Biochemist: The target is cytokinin riboside 5'-monophosphate phosphoribohydrolase, with this sequence: MNICVFLSAADLDERYTGPARDFARLLGKAGHTLVWGGSDTGLMKVVADGVEEAGGRLVGVSVDFLAHKARPGVDEMVVAKDLAERKALLLAKSDAIVVMVGGTGTLDEATEILELKKHGKHSKPVVVLNTAGFYDGLKDQFRRMEEEGFLPVPLAGLALFADDAPTALAHLEENIASR

The starting minibinder is: GDYDRVNFANFSPRDLETLISLAEALGADDDIIDILEALLRNPDIEISPEDKERLIDALDRIIIYIF

This is the structural model for those sequences.
């Protein structure tokens, strides 16, 4: 399957790069395709390296102002007109979504795909890979939204917060197979 | 990284507005912000090789705050 990963472009320490690499290796070993932002830097490079070394395929979606960071030698690279089209193409090219650590731009990507899912615009499985508890606060906020009646569907039907890479990948595979 | 791989004329107006806002927030040099604003008005402006390199270096600092 095509698995989209939303994530930081920053250089990060092993606390964050280790679990990301572990997920990337599992993805590649299982014969899946990575769909991601296409940059050969920071955490984006860590994930692409892990998928490629494990024999997986790489599909990048980039923009013109990132052309100098684009990873060479990928199976497919698409250059979107702008960041908005890039985000739309990342979703359209994927069967499943994983959210890794990042800033508010990663959260913007994650909350848009959850909004679209909530409105029935797609039924793709979504996993938040909660590396080192990075997303504990977001998880608690989403639970509170559910408890206080702000979600028209159960939170469990929108996303899973997974604490490790095997749990994240297993969830995606199980939910794709249940279609 | 080859800076010649970047076609500044292809930057969308929406992305240029985002880049300008982040460059301002991060305290980029006024002349780099001016070049980005000039690109927004006219994508075909000529940019010196030295200013292209400085612009790419500024973009590299911005990228980590886009995502």

Structural biologist: All the structures and binding effects here come from prediction, not from measurements at the bench.

Biochemist: The first variant carries N10K, S12A and L59V. Binder Asn10 rests on target Asp64, Ser12 grazes target Lys81 and Asp82, and Leu59 grazes target Phe65. Is it a predicted gain or loss for binding?

Structural biologist: Seemingly a large loss. No reliable complex emerges, so there are no contacts to explain it. The starting design remains the running best.

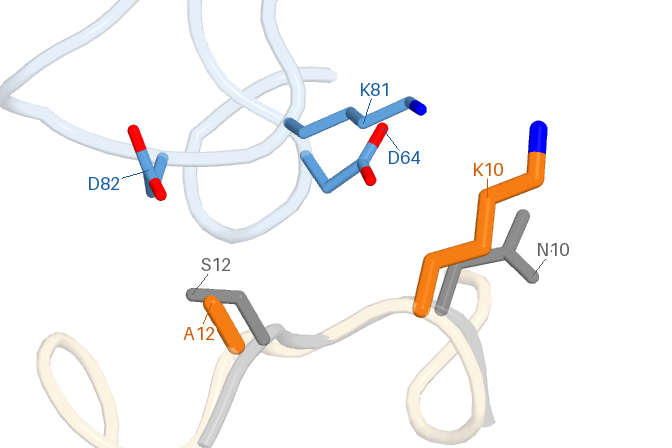
S12A and N10K near target Asp64, Lys81 and Asp82, with old side chains gray, new ones orange and target residues blue. Only one of the repeated predictions is pictured each time, with dashes for its possible hydrogen bonds; the text follows the consensus of the predictions, so the two can differ.

Biochemist: Take I63F, I64P and I66L, in the binder's third helix. Ile63 contacts target Leu66, Ile64 target Ala10, and Ile66 target Phe65 and Leu83. Do they improve recognition?

Structural biologist: No, predicted recognition is about the same, and none is kept. Phe63 reaches target Ala9, Ser39, Leu66 and Lys69, and Pro64 retains target Ala10, but the binder's new leucine only skims the surface. Gains and losses may cancel.

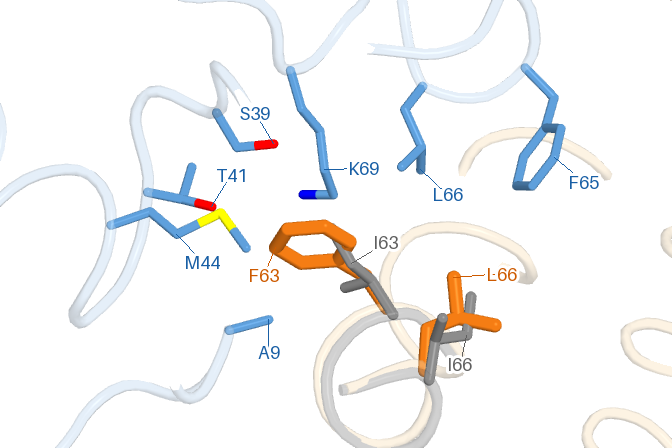
I63F and I66L beside target Ala9, Ser39, Phe65, Leu66 and Lys69.

Biochemist: Now A9P, T18I and I63F. Binder Ala9 has no steady contact, Thr18 brushes target Leu83, and Ile63 meets target Leu66. Is this a stronger binder than the running best?

Structural biologist: Yes, stronger in the prediction, and all three carry forward. Pro9 lies against target Asp64 and Phe65, Phe63 spans target Ala9, Leu66 and Lys69, and Ile18 still only brushes Leu83. Proline may stiffen the loop while the aromatic ring covers more surface, though their shares can't be separated.

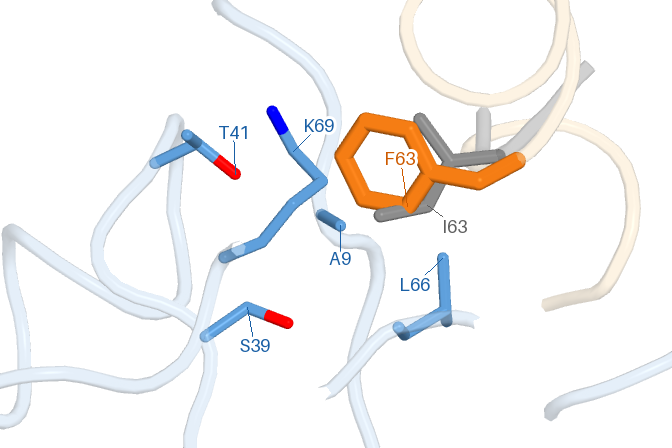
I63F with target Ala9, Ser39, Thr41, Leu66 and Lys69.

Biochemist: Consider F11M, S12E and L19I. Binder Phe11 and Leu19 both press on target Phe65, and Ser12 now sits against target Asp82. Would this variant outcompete the running best?

Structural biologist: No, it is predicted to lose. Each new residue keeps its partner, although binder Pro9 leaves target Asp64. Glu12 puts a negative charge beside Asp82, and Met11 gives up an aromatic pairing; either could hurt.

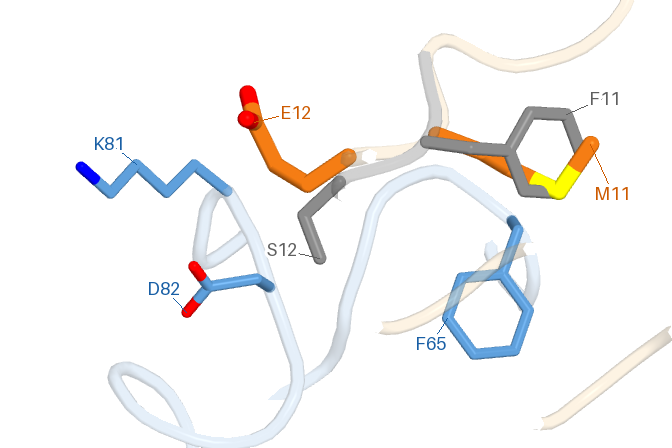
S12E and F11M near target Phe65, Lys81 and Asp82.

Biochemist: What about I18V, I56L and F67L? Binder Ile18 skims target Leu83 and Ile56 touches target His68. The terminal Phe67 nestles among target Met44, Leu66 and Arg86, its backbone hydrogen-bonding to Gly103, Gly105 and Thr106. Gain or loss?

Structural biologist: A large predicted loss. Leu67 keeps only target Met44 and Leu66, Leu56 scarcely reaches His68, and Val18 has no steady contact. The ring may be what seats the binder's terminus for those hydrogen bonds.

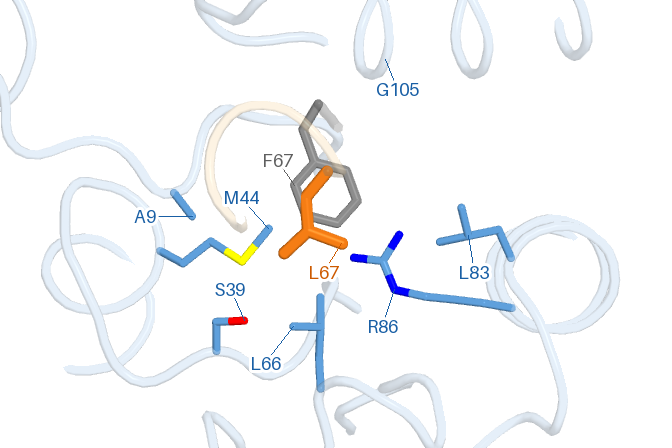
F67L among target Met44, Leu66, Leu83, Arg86 and Gly105.

Biochemist: Next, L59I, I66G and F67M. Binder Leu59 grazes target Phe65, Ile66 covers target Phe65 and Leu83, and Phe67 occupies that pocket. Does recognition improve?

Structural biologist: No, modelled recognition worsens sharply, with no dependable placement of the binder. Glycine removes a hydrophobic side chain and favors fraying of the helix, while methionine lacks the flat ring. Both are plausible causes.

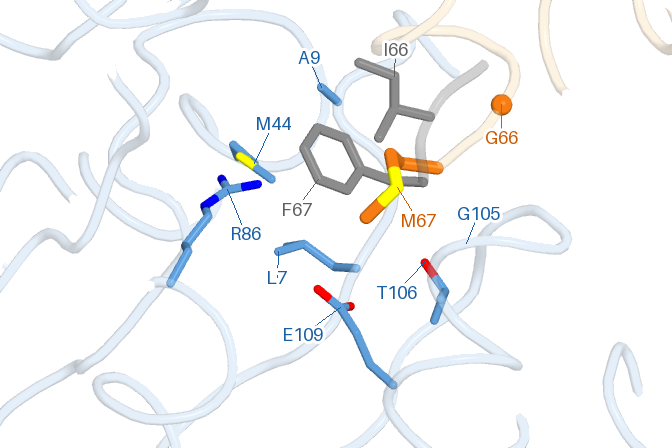
F67M and I66G near target Met44, Arg86, Gly105, Thr106 and Glu109.

Biochemist: Then N10E with I66A. Binder Asn10 now hydrogen-bonds to target Asp64, and Ile66 bridges target Phe65 and Leu83. Is this stronger than the running best?

Structural biologist: No, it is predicted to be far weaker, and the docking is uncertain. Glutamate could repel Asp64, and alanine is probably too short to span that hydrophobic pair.

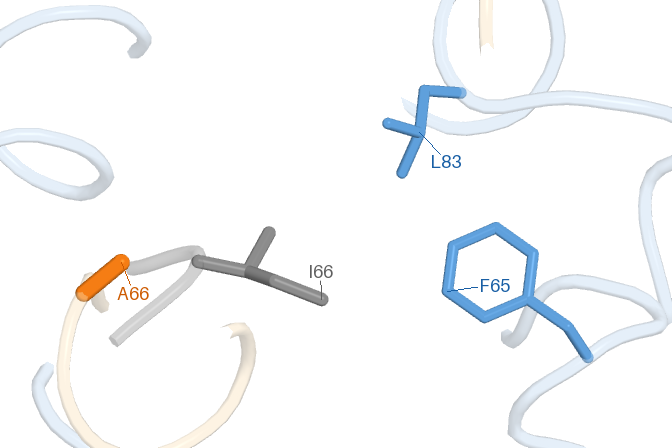
I66A beside target Phe65 and Leu83.

Biochemist: Would F11L, I18T and L19F outcompete the running best? Binder Phe11 and Leu19 share target Phe65, with Ile18 at the edge of target Leu83.

Structural biologist: No, the prediction has it losing badly, without a credible complex. Thr18 was tolerated in the starting design, so I suspect the swapped shapes at binder positions 11 and 19 fit Phe65 poorly.

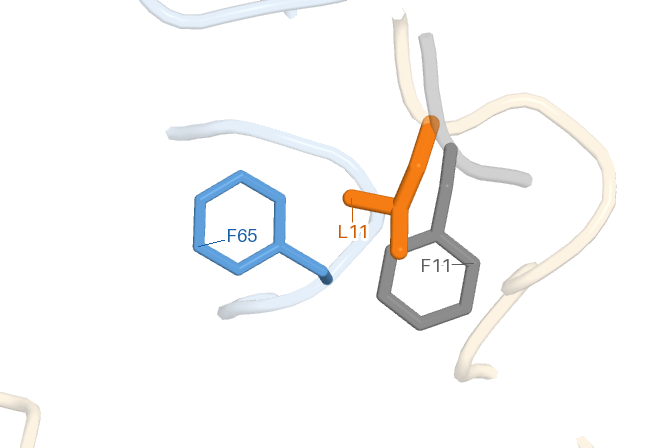
F11L next to target Phe65.

Biochemist: Here are N10K, S12A and R14S. Binder Asn10 bonds to target Asp64, Ser12 lies on target Asp82, and Arg14 just reaches target Ala84. Is that a gain or a loss?

Structural biologist: A gain, by the prediction, and this becomes the running best. Lys10 lies against Asp64 and forms a backbone-to-backbone hydrogen bond with target Phe65. Ala12 stays on Asp82, Ser14 grazes it, and binder Pro9 leaves Asp64. Lysine's charge may suit this acidic patch. N10K and S12A also appeared in the unsuccessful first variant, so their surroundings seem to matter.

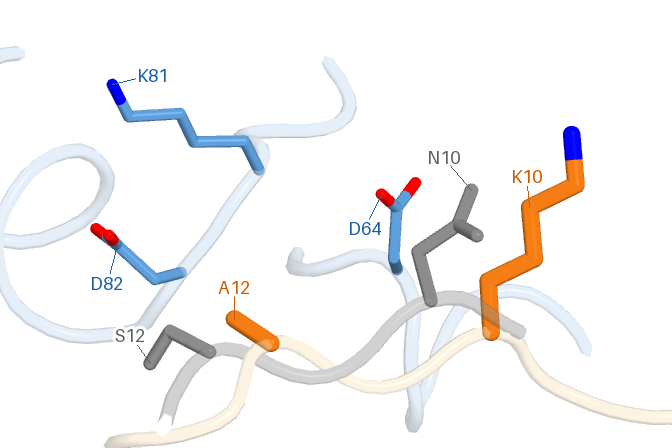
N10K and S12A beside target Asp64, Lys81 and Asp82.

Biochemist: Do A12P, L19F and F63N improve recognition? Binder Ala12 touches target Asp82, Leu19 target Phe65, and Phe63 target Ala9, Leu66 and Lys69.

Structural biologist: No, computed recognition is much worse, and no convincing arrangement appears. Asparagine puts a small polar group on largely nonpolar surface, Phe19 may crowd its neighbors, and proline constrains the loop. Any could be responsible.

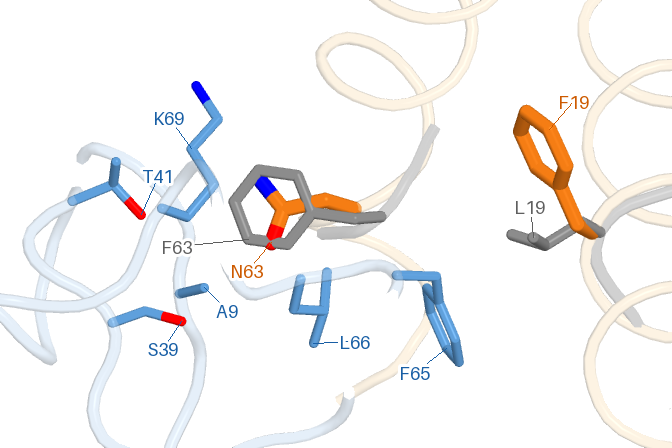
F63N and L19F with target Ala9, Phe65, Leu66 and Lys69.

Biochemist: Take A12V, L19P and F67Y. Binder Ala12 meets target Asp82, Leu19 meets target Phe65, and Phe67 sits by target Met44, Leu66 and Arg86. A stronger binder?

Structural biologist: No, far weaker in the model, which cannot place it reliably. Proline probably disrupts the binder's first helix. Tyrosine's hydroxyl might not fit the pocket, but this variant can't establish that.

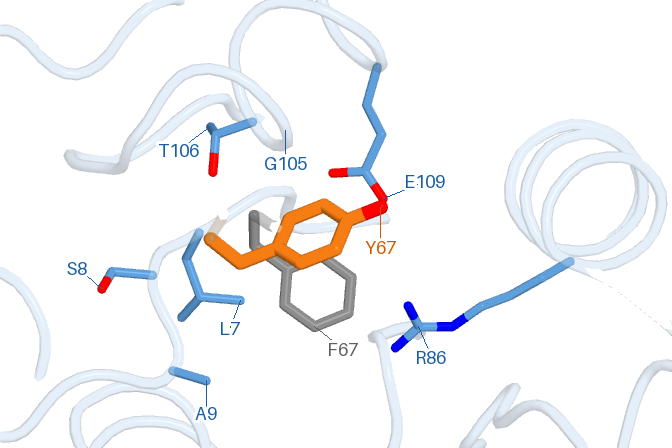
F67Y near target Leu7, Arg86, Gly105, Thr106 and Glu109.

Biochemist: Now F11M, L19H and F63W. Binder Phe11 and Leu19 flank target Phe65, while Phe63 covers target Ala9, Leu66 and Lys69. Would this outcompete the running best?

Structural biologist: No, it is expected to lose heavily, and its position is unresolved. Histidine brings polarity into the hydrophobic cluster around Phe65, and tryptophan may be too bulky for its site.

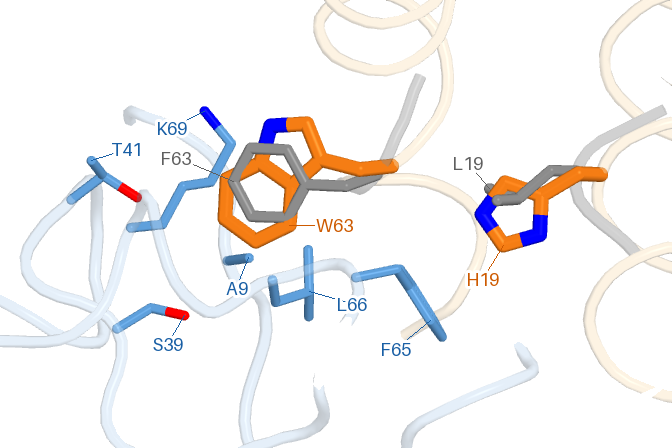
F63W and L19H beside target Ala9, Ser39, Phe65, Leu66 and Lys69.

Biochemist: How about P9K, F11L and I64L? Binder Pro9 and Phe11 lean on target Phe65, and Ile64 on target Ala9 and Ala10. Gain or loss for binding?

Structural biologist: Seemingly a large loss in predicted binding. Leu11 still reaches Phe65, but Lys9 finds no steady partner and Leu64 hardly meets the alanines. Binder Lys10 also loses its backbone bond to Phe65, perhaps because the loop is looser without proline.

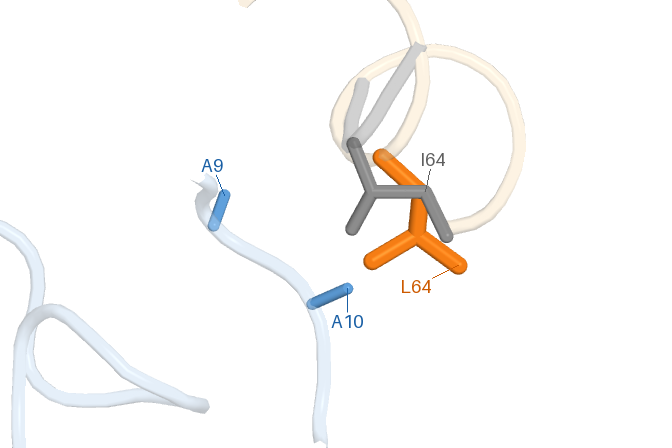
I64L against target Ala9 and Ala10.

Biochemist: Consider K10Y and F63V. Binder Lys10 contacts target Asp64 and the Phe65 backbone, and Phe63 contacts target Ala9, Leu66 and Lys69. Is recognition improved?

Structural biologist: No, it worsens greatly in the prediction. Tyr10 stays on Asp64 and makes a backbone hydrogen bond there, but the one to Phe65 is gone. Val63 touches target Phe65, Leu66 and Lys69, missing Ala9. Lost charge and reduced coverage could both contribute.

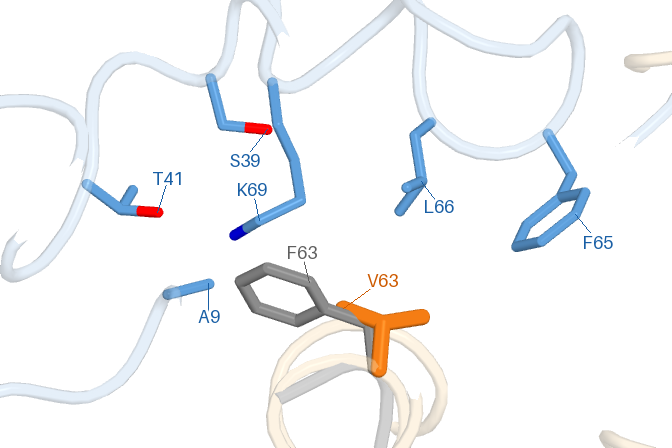
F63V among target Ala9, Phe65, Leu66 and Lys69.

Biochemist: Next come V6E and L59V. Neither binder Val6 nor Leu59 now touches the target steadily. Is this stronger than the running best?

Structural biologist: Yes, it is predicted to be stronger, and both are kept. Val59 settles against target Phe65, while Glu6 makes no steady contact. The compact valine may fit the cluster better, though Glu6 could help indirectly. All the first variant's substitutions are now present, so their effect apparently depends on the rest of the binder.

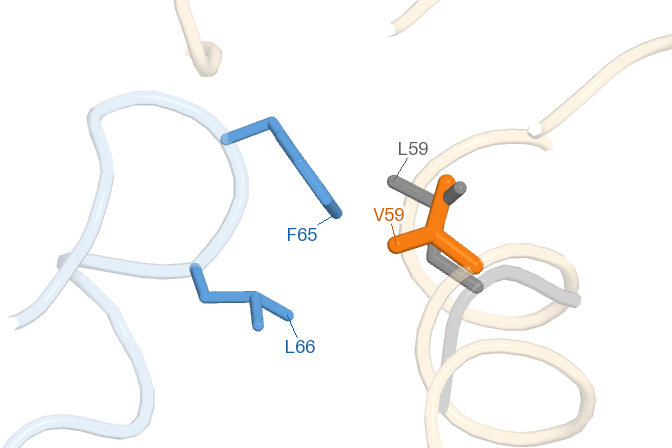
L59V beside target Phe65 and Leu66.

Biochemist: Would L22D, K52R and I64P outcompete the running best? Binder Leu22 and Lys52 have no steady target contacts, and Ile64 rests on target Ala9 and Ala10.

Structural biologist: No, the model has it losing by a wide margin. Pro64 keeps only Ala10, Asp22 and Arg52 stay off the target, and binder Lys10 loses its backbone bond to target Phe65. I64P appeared earlier in an evenly matched variant, so Asp22 unsettling the binder's own helix is another possibility.

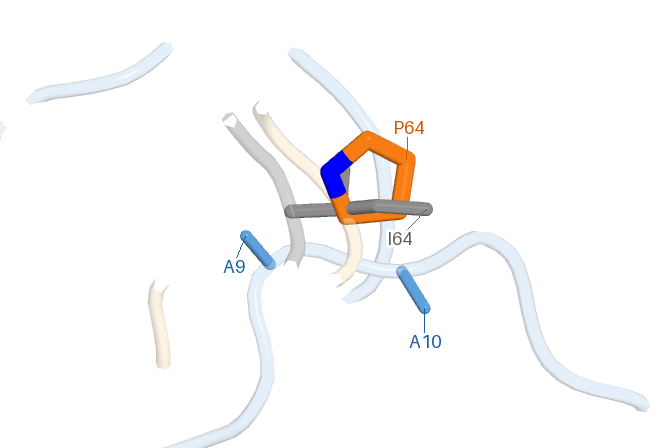
I64P next to target Ala9 and Ala10.

Biochemist: Which design is best overall?

Structural biologist: The one combining V6E, A9P, N10K, S12A, R14S, T18I, L59V and I63F. It is predicted to bind far better than the start, with a confidently modelled interface: GDYDRENFPKFAPSDLEILISLAEALGADDDIIDILEALLRNPDIEISPEDKERLIDAVDRIFIYIF

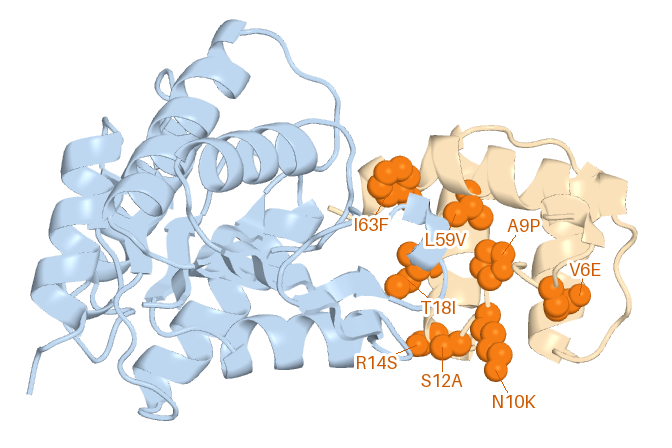
The whole final complex, with the target pale blue, the binder pale orange and side chains that differ from the start as orange spheres.

Biochemist: What does this target want from a binder?

Structural biologist: The predictions favor a hydrophobic cluster around target Phe65, built from binder Pro9, Phe11, Leu19, Val59 and Ile66. They favor phenylalanine at binder position 63, across target Ala9, Leu66 and Lys69, and isoleucine at 64, on target Ala9 and Ala10. Binder Phe67 fills the pocket of target Met44, Leu66, Leu83 and Arg86, with its backbone bonded to Gly103, Gly105 and Thr106.

On the polar side, they favor binder Lys10 by target Asp64 and a small residue at 12 by target Asp82. Binder Asp15 bonds to the target's Leu83 backbone, and Asp60 bonds to target His68 and forms a salt bridge with Lys69, though neither aspartate was varied.

They disfavor acidic side chains at binder positions 10 and 12, replacing Phe11, Leu19 or Phe67, shrinking Ile66, and putting small, polar or oversized residues at 63. Since the substitutions always came in groups, each of these preferences is an inference.